Scientist: What is the starting design, and how does it sit on its target, a LITAF domain-containing protein from Bacteroidota?

The target: MEEIPEIKMVPQPESEAAKQAVGYQWNDVAGTRHKLGGKPDSAGEVVYPTCPECSDTMTFYAQVDSIGDAYDLMDCCVIHVFVCLDCFTTTSMINQCPA

The 71-residue minibinder: SLSFEERLKRAIRMNFLIELKNGERILVVLVYFIKETRMDVGVEKDGKTPKTEEEFRRQLRELVKNIRKNN

Structure prediction before any mutation:
Amino acid sequence: MEEIPEIKMVPQPESEAAKQAVGYQWNDVAGTRHKLGGKPDSAGEVVYPTCPECSDTMTFYAQVDSIGDAYDLMDCCVIHVFVCLDCFTTTSMINQCPA
Amino acid sequence: SLSFEERLKRAIRMNFLIELKNGERILVVLVYFIKETRMDVGVEKDGKTPKTEEEFRRQLRELVKNIRKNN
Repeated sequence: MEEIPEIKMVPQPESEAAKQAVGYQWNDVAGTRHKLGGKPDSAGEVVYPTCPECSDTMTFYAQVDSIGDAYDLMDCCVIHVFVCLDCFTTTSMINQCPA
Repeated sequence: SLSFEERLKRAIRMNFLIELKNGERILVVLVYFIKETRMDVGVEKDGKTPKTEEEFRRQLRELVKNIRKNN
């Protein structure tokens, strides 16, 4: 019950840049890895953070990739967002993602 | 030193569409506070987005409940 179901997130408004990977020549999936729920995509082990309010282990909530040139996270990085299912606070961090 | 409202004005807003298995479409708003290791998550409804921490937290609670129930 600790895992939120995985759902693809589609950037809005839909633009040609938002639909396509950011212009990184060696990572065809960069800019497309936006999702809610599931498990974090990572090159290494992901340490789930502790809620600052209640100290429970937080649940993976969302992964946000680059969106065109406006929100460039580099070709191998995504933002991981974690939520506390008791307090509903969030913590985010930038992590490396497999190519 | 800056209020939440002022920090919100400076944050990066990202809008995403999700579709649940029941066909419901939800416009999710992520607000990334640069250099704060924090991203608030809410929902845009009727052209309105959350403006306070409590609104974001309440909407996040409701969104998670909705996803678990209807997805």

Colleague: Its first strand pairs with the backbone of target V10 and Q12, and its third with target S92. Its second helix lies against target Y61, F88 and the N-terminal loop. All structures and binding effects here are computed, with none measured.

Scientist: What does N15I do? In the binder's first strand, N15 rests against target Q12, and their backbones share a hydrogen bond.

Colleague: The mutant is predicted to bind about as well as the start. Isoleucine keeps both interactions, probably because neither needs the side-chain amide.

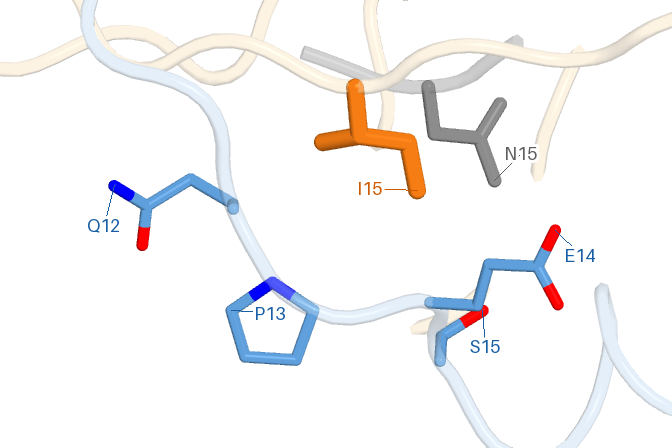
N15I beside target Q12, P13, E14 and S15, with the old side chain gray, the new one orange and target residues blue. Dashes in these pictures mark polar contacts in a single prediction; the discussion ignores those that don't recur across predictions.

Scientist: And T37Y, where the third strand pairs with the backbone of target S92?

Colleague: Predicted binding hardly moves. Tyrosine keeps the pairing and adds a hydrogen bond from its backbone to target S92, without evident benefit.

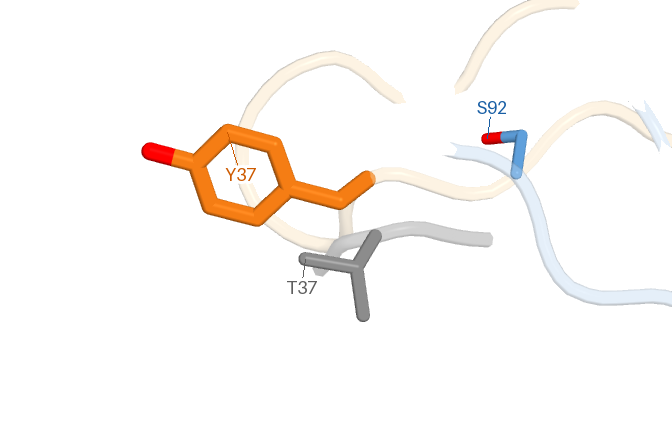
T37Y beside target S92.

Scientist: What about N15D, putting a charge next to target Q12?

Colleague: It is predicted to bind much like the start. The backbone bond survives while the packing goes, suggesting that this packing matters little.

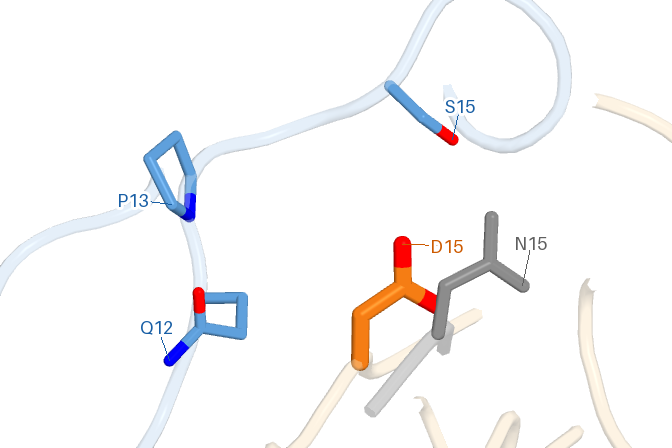
N15D with target Q12, P13 and S15.

Scientist: Binder I12, in the first strand, leans on target Y71. How does I12M fare?

Colleague: The prediction is essentially unchanged. Methionine reaches the same ring, so either hydrophobic chain seems adequate, although binder T37 loses its backbone pairing.

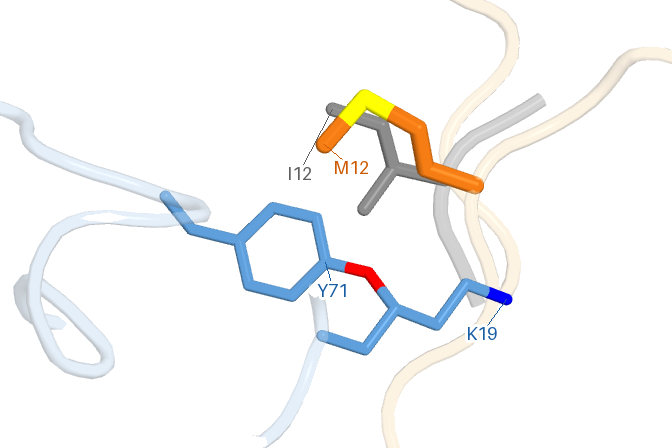
I12M near target K19 and Y71.

Scientist: On the second helix, R61 lies against target F88. What happens with R61L?

Colleague: It is predicted to bind no better or worse. Leucine still meets the ring, plausibly standing in for arginine's hydrocarbon stem. Nearby, binder R57 loses its salt bridge to target E53.

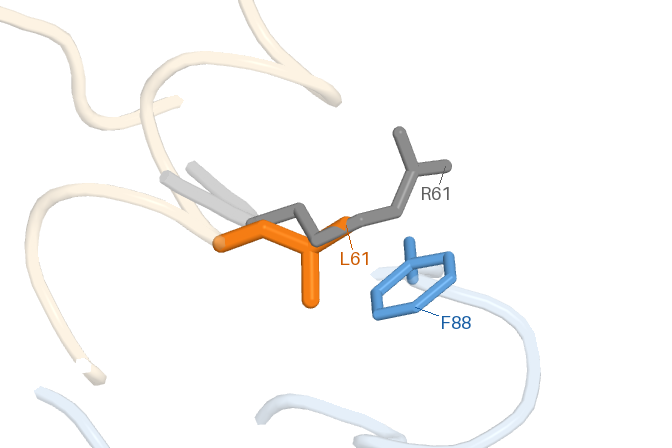
R61L beside target F88.

Scientist: And R61I, against that same ring?

Colleague: Predicted binding stays level, so the start remains the current lead. Isoleucine also touches target F88 and loses the neighbouring salt bridge. In both mutants, binder I18 takes over from binder I67 against target L36.

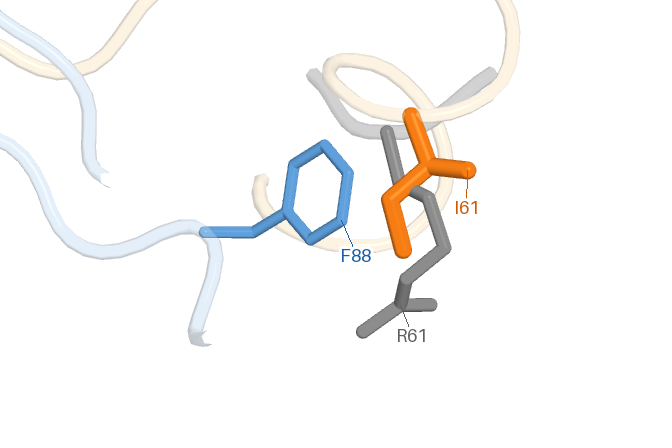
R61I beside target F88.

Scientist: Binder D40, in the third strand, only grazes target T90. What does D40L do?

Colleague: This mutant is predicted to bind better and becomes the current lead. Leucine hardly reaches target T90 either. Binder R57 gains a hydrogen bond to the backbone of target C87, while binder T37 and R38 give up backbone bonds with target S92. The contacts don't clearly explain the gain. Leucine may suit a strand better than aspartate, or shedding a negative charge may help against this acidic target.

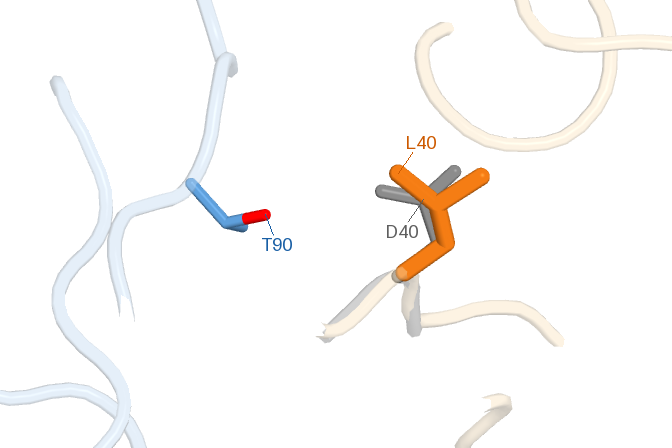
D40L near target T90.

Scientist: With D40L carried forward, what if R61F replaces the arginine lying on target F88?

Colleague: That is predicted to bind worse than the current lead. Phenylalanine keeps the contact, so the cause is unclear, but placing two aromatic rings together evidently guarantees nothing.

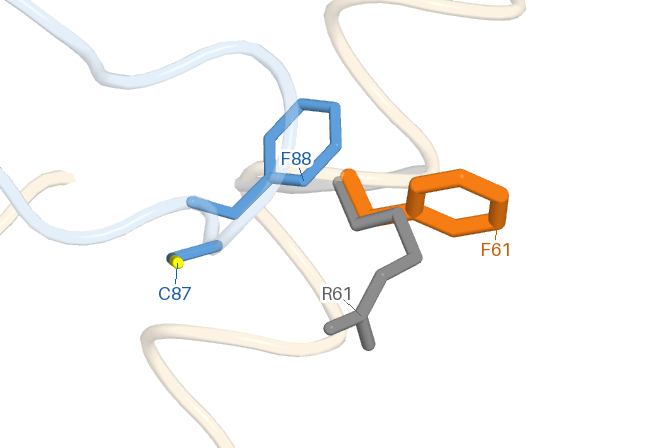
R61F with target C87 and F88.

Scientist: Binder F16, in the first strand, nestles among target M9, V10, P11, H34, V64 and I67. What about F16A?

Colleague: It is predicted to bind about equally well, though alanine reaches only target M9. Neighbours may compensate: binder I12 now meets target I67, binder M14 meets target H34, and binder L30 meets target M9. The current lead keeps its phenylalanine.

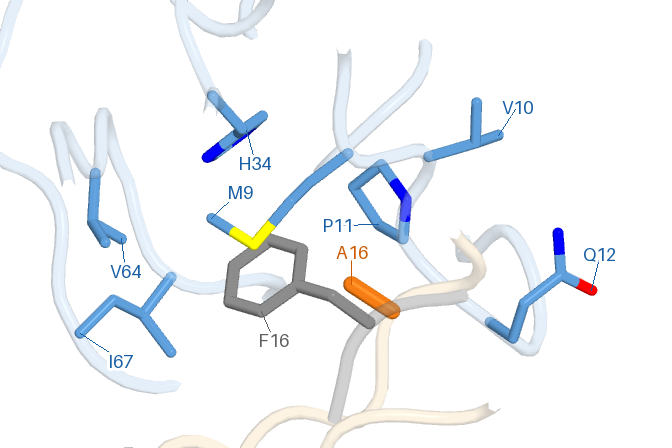
F16A among target M9, V10, P11, H34, V64 and I67.

Scientist: On the second helix, R57 forms a salt bridge with target E53, bonds to the backbone of target C87 and rests on target F88. How does R57Q do?

Colleague: Worse binding is predicted. Glutamine preserves the hydrogen bond and the packing but cannot form the salt bridge, which points to a role for the positive charge.

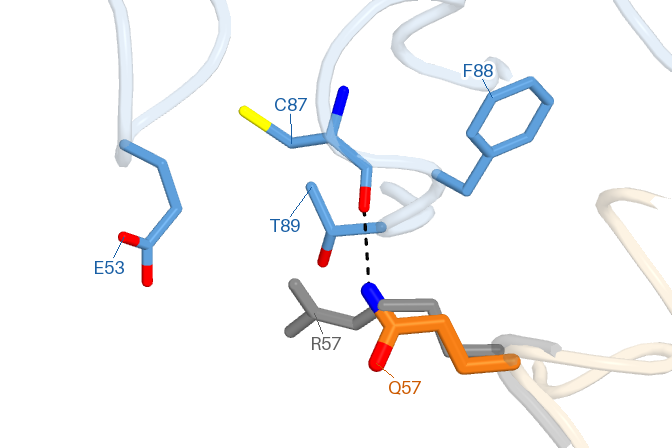
R57Q with target E53, C87 and F88.

Scientist: And R57F, facing those same partners?

Colleague: It too is predicted to bind worse. Phenylalanine retains only the contact with target F88, and binder V64 comes away from target Y61 and F88. Hydrophobic bulk seems a poor replacement for arginine's polar interactions.

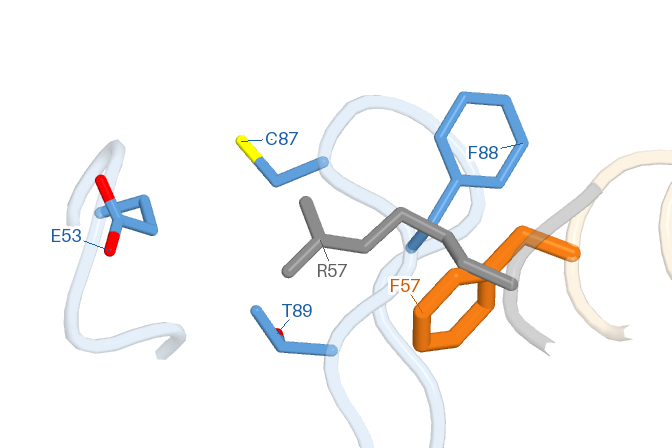
R57F with target E53, C87 and F88.

Scientist: Further along that helix, R68 makes a salt bridge with target E3 and hydrogen bonds to its backbone. What does R68N do?

Colleague: The mutant is predicted to bind worse. Asparagine loses both interactions and merely brushes target E2, I4 and P5. It probably lacks the reach and charge to hold this acidic end of the target.

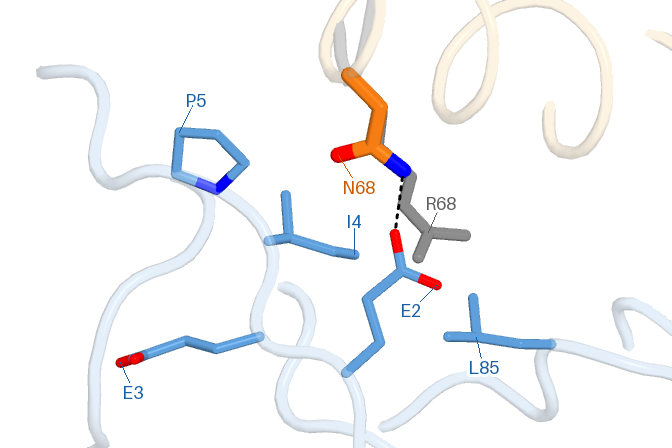
R68N near target E2, E3, I4 and P5.

Scientist: What about R61I at the contact with target F88, now in the presence of D40L?

Colleague: Here it is predicted to bind worse, though it was neutral in the starting design. Isoleucine still touches target F88, but binder R57 no longer does, which may account for the cost. A substitution's effect can depend on the surrounding sequence.

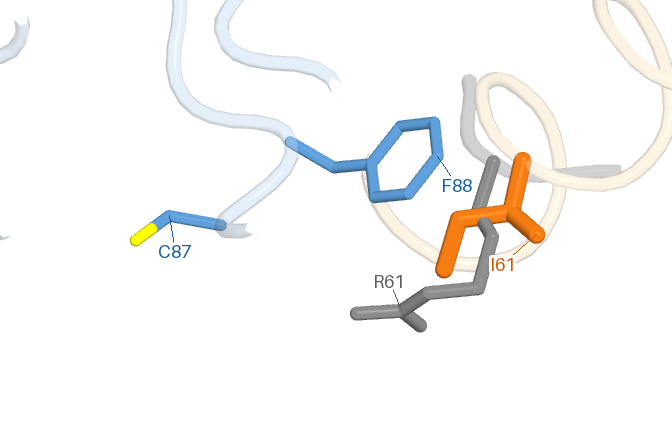
R61I with target C87 and F88.

Scientist: R57E reverses the charge of the residue that meets target E53, C87 and F88. What follows?

Colleague: Predicted binding is worse. Glutamate loses the salt bridge and hydrogen bond, and only skims target C87 and F88. Repulsion from target E53 is plausible, though the common thread with glutamine and phenylalanine is the missing positive charge.

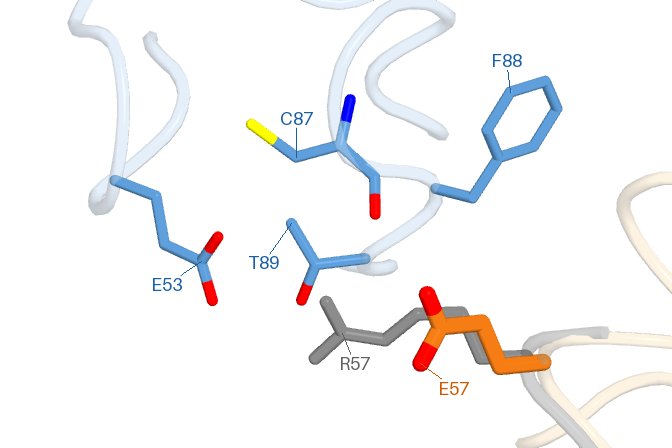
R57E with target E53, C87 and F88.

Scientist: In the third strand, R38 has only a glancing contact with target S92. How does R38L fare?

Colleague: It is predicted to bind worse. Leucine just grazes target T90, so direct contacts offer little explanation. Losing a positive charge near an acidic target may contribute.

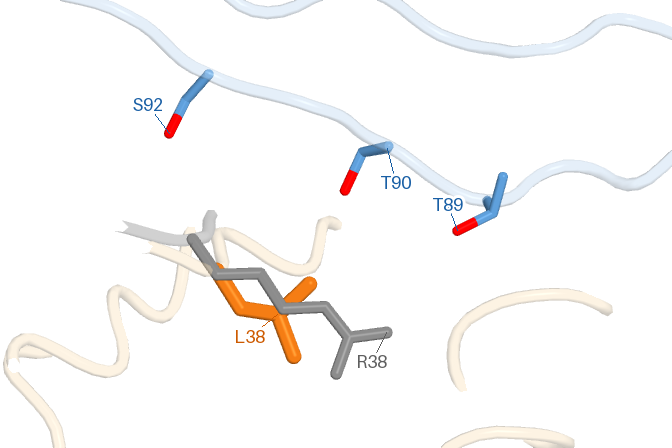
R38L near target T89, T90 and S92.

Scientist: In the current lead, N15 holds target Q12 through the backbone alone. What does N15Y do?

Colleague: With tyrosine, the design is predicted to bind worse. The backbone bond persists, binder F16 loses touch with target V64, and binder R68 gains polar contacts with target E2. These shifts give no clear cause. Isoleucine and aspartate were tolerated in the start, so either the ring's size or the changed background could matter.

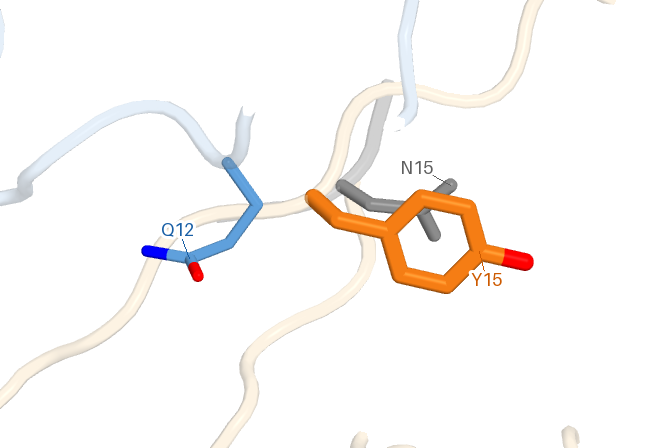
N15Y beside target Q12.

Scientist: The binder's own V64, on the second helix, sits against target I4, Y61 and F88. What about V64T?

Colleague: That mutant is predicted to bind better and becomes the current lead. Threonine stays against both rings and adds a hydrogen bond to target Y61. It lets go of target I4, and binder V41 leaves target Y61. The likely advantage is a shape close to valine's, with a hydroxyl that can pair with the tyrosine.

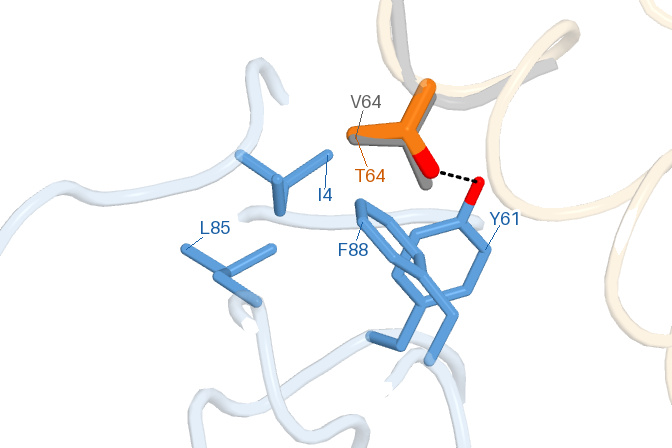
V64T among target I4, Y61, L85 and F88.

Scientist: Which design comes out best overall?

Colleague: D40L/V64T, which has a confidently modelled interface and is predicted to bind far better than the start.

Its sequence: SLSFEERLKRAIRMNFLIELKNGERILVVLVYFIKETRMLVGVEKDGKTPKTEEEFRRQLRELTKNIRKNN

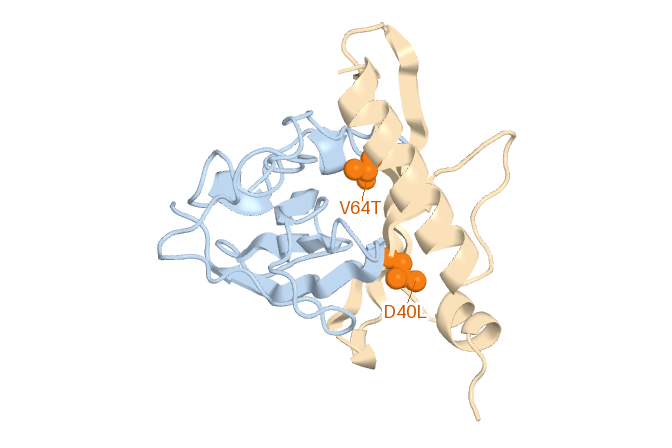
The whole final complex, with the target pale blue, the binder pale orange and the D40L/V64T side chains as orange spheres.

Scientist: So what does this target want from a binder?

Colleague: The predictions favor strands that hydrogen bond through their backbones to target V10, Q12, T90 and S92, supported by hydrophobic side chains. Binder M14 and I18 contribute from the first strand, binder M39 covers target I79 and V81, and binder L60 and I67 pack from the helix, though none of these was varied.

On that helix, they favor arginine at 57 and 68 to reach target glutamates, and threonine at 64 to pair with target Y61. In the third strand, they prefer leucine to aspartate at 40 and arginine to leucine at 38, despite scant contact. Binder positions 12, 16 and 37 tolerate the substitutions tried. With L40 in place, the predictions argue against tyrosine at 15, phenylalanine or isoleucine at 61, and giving up the arginines at 38, 57 or 68.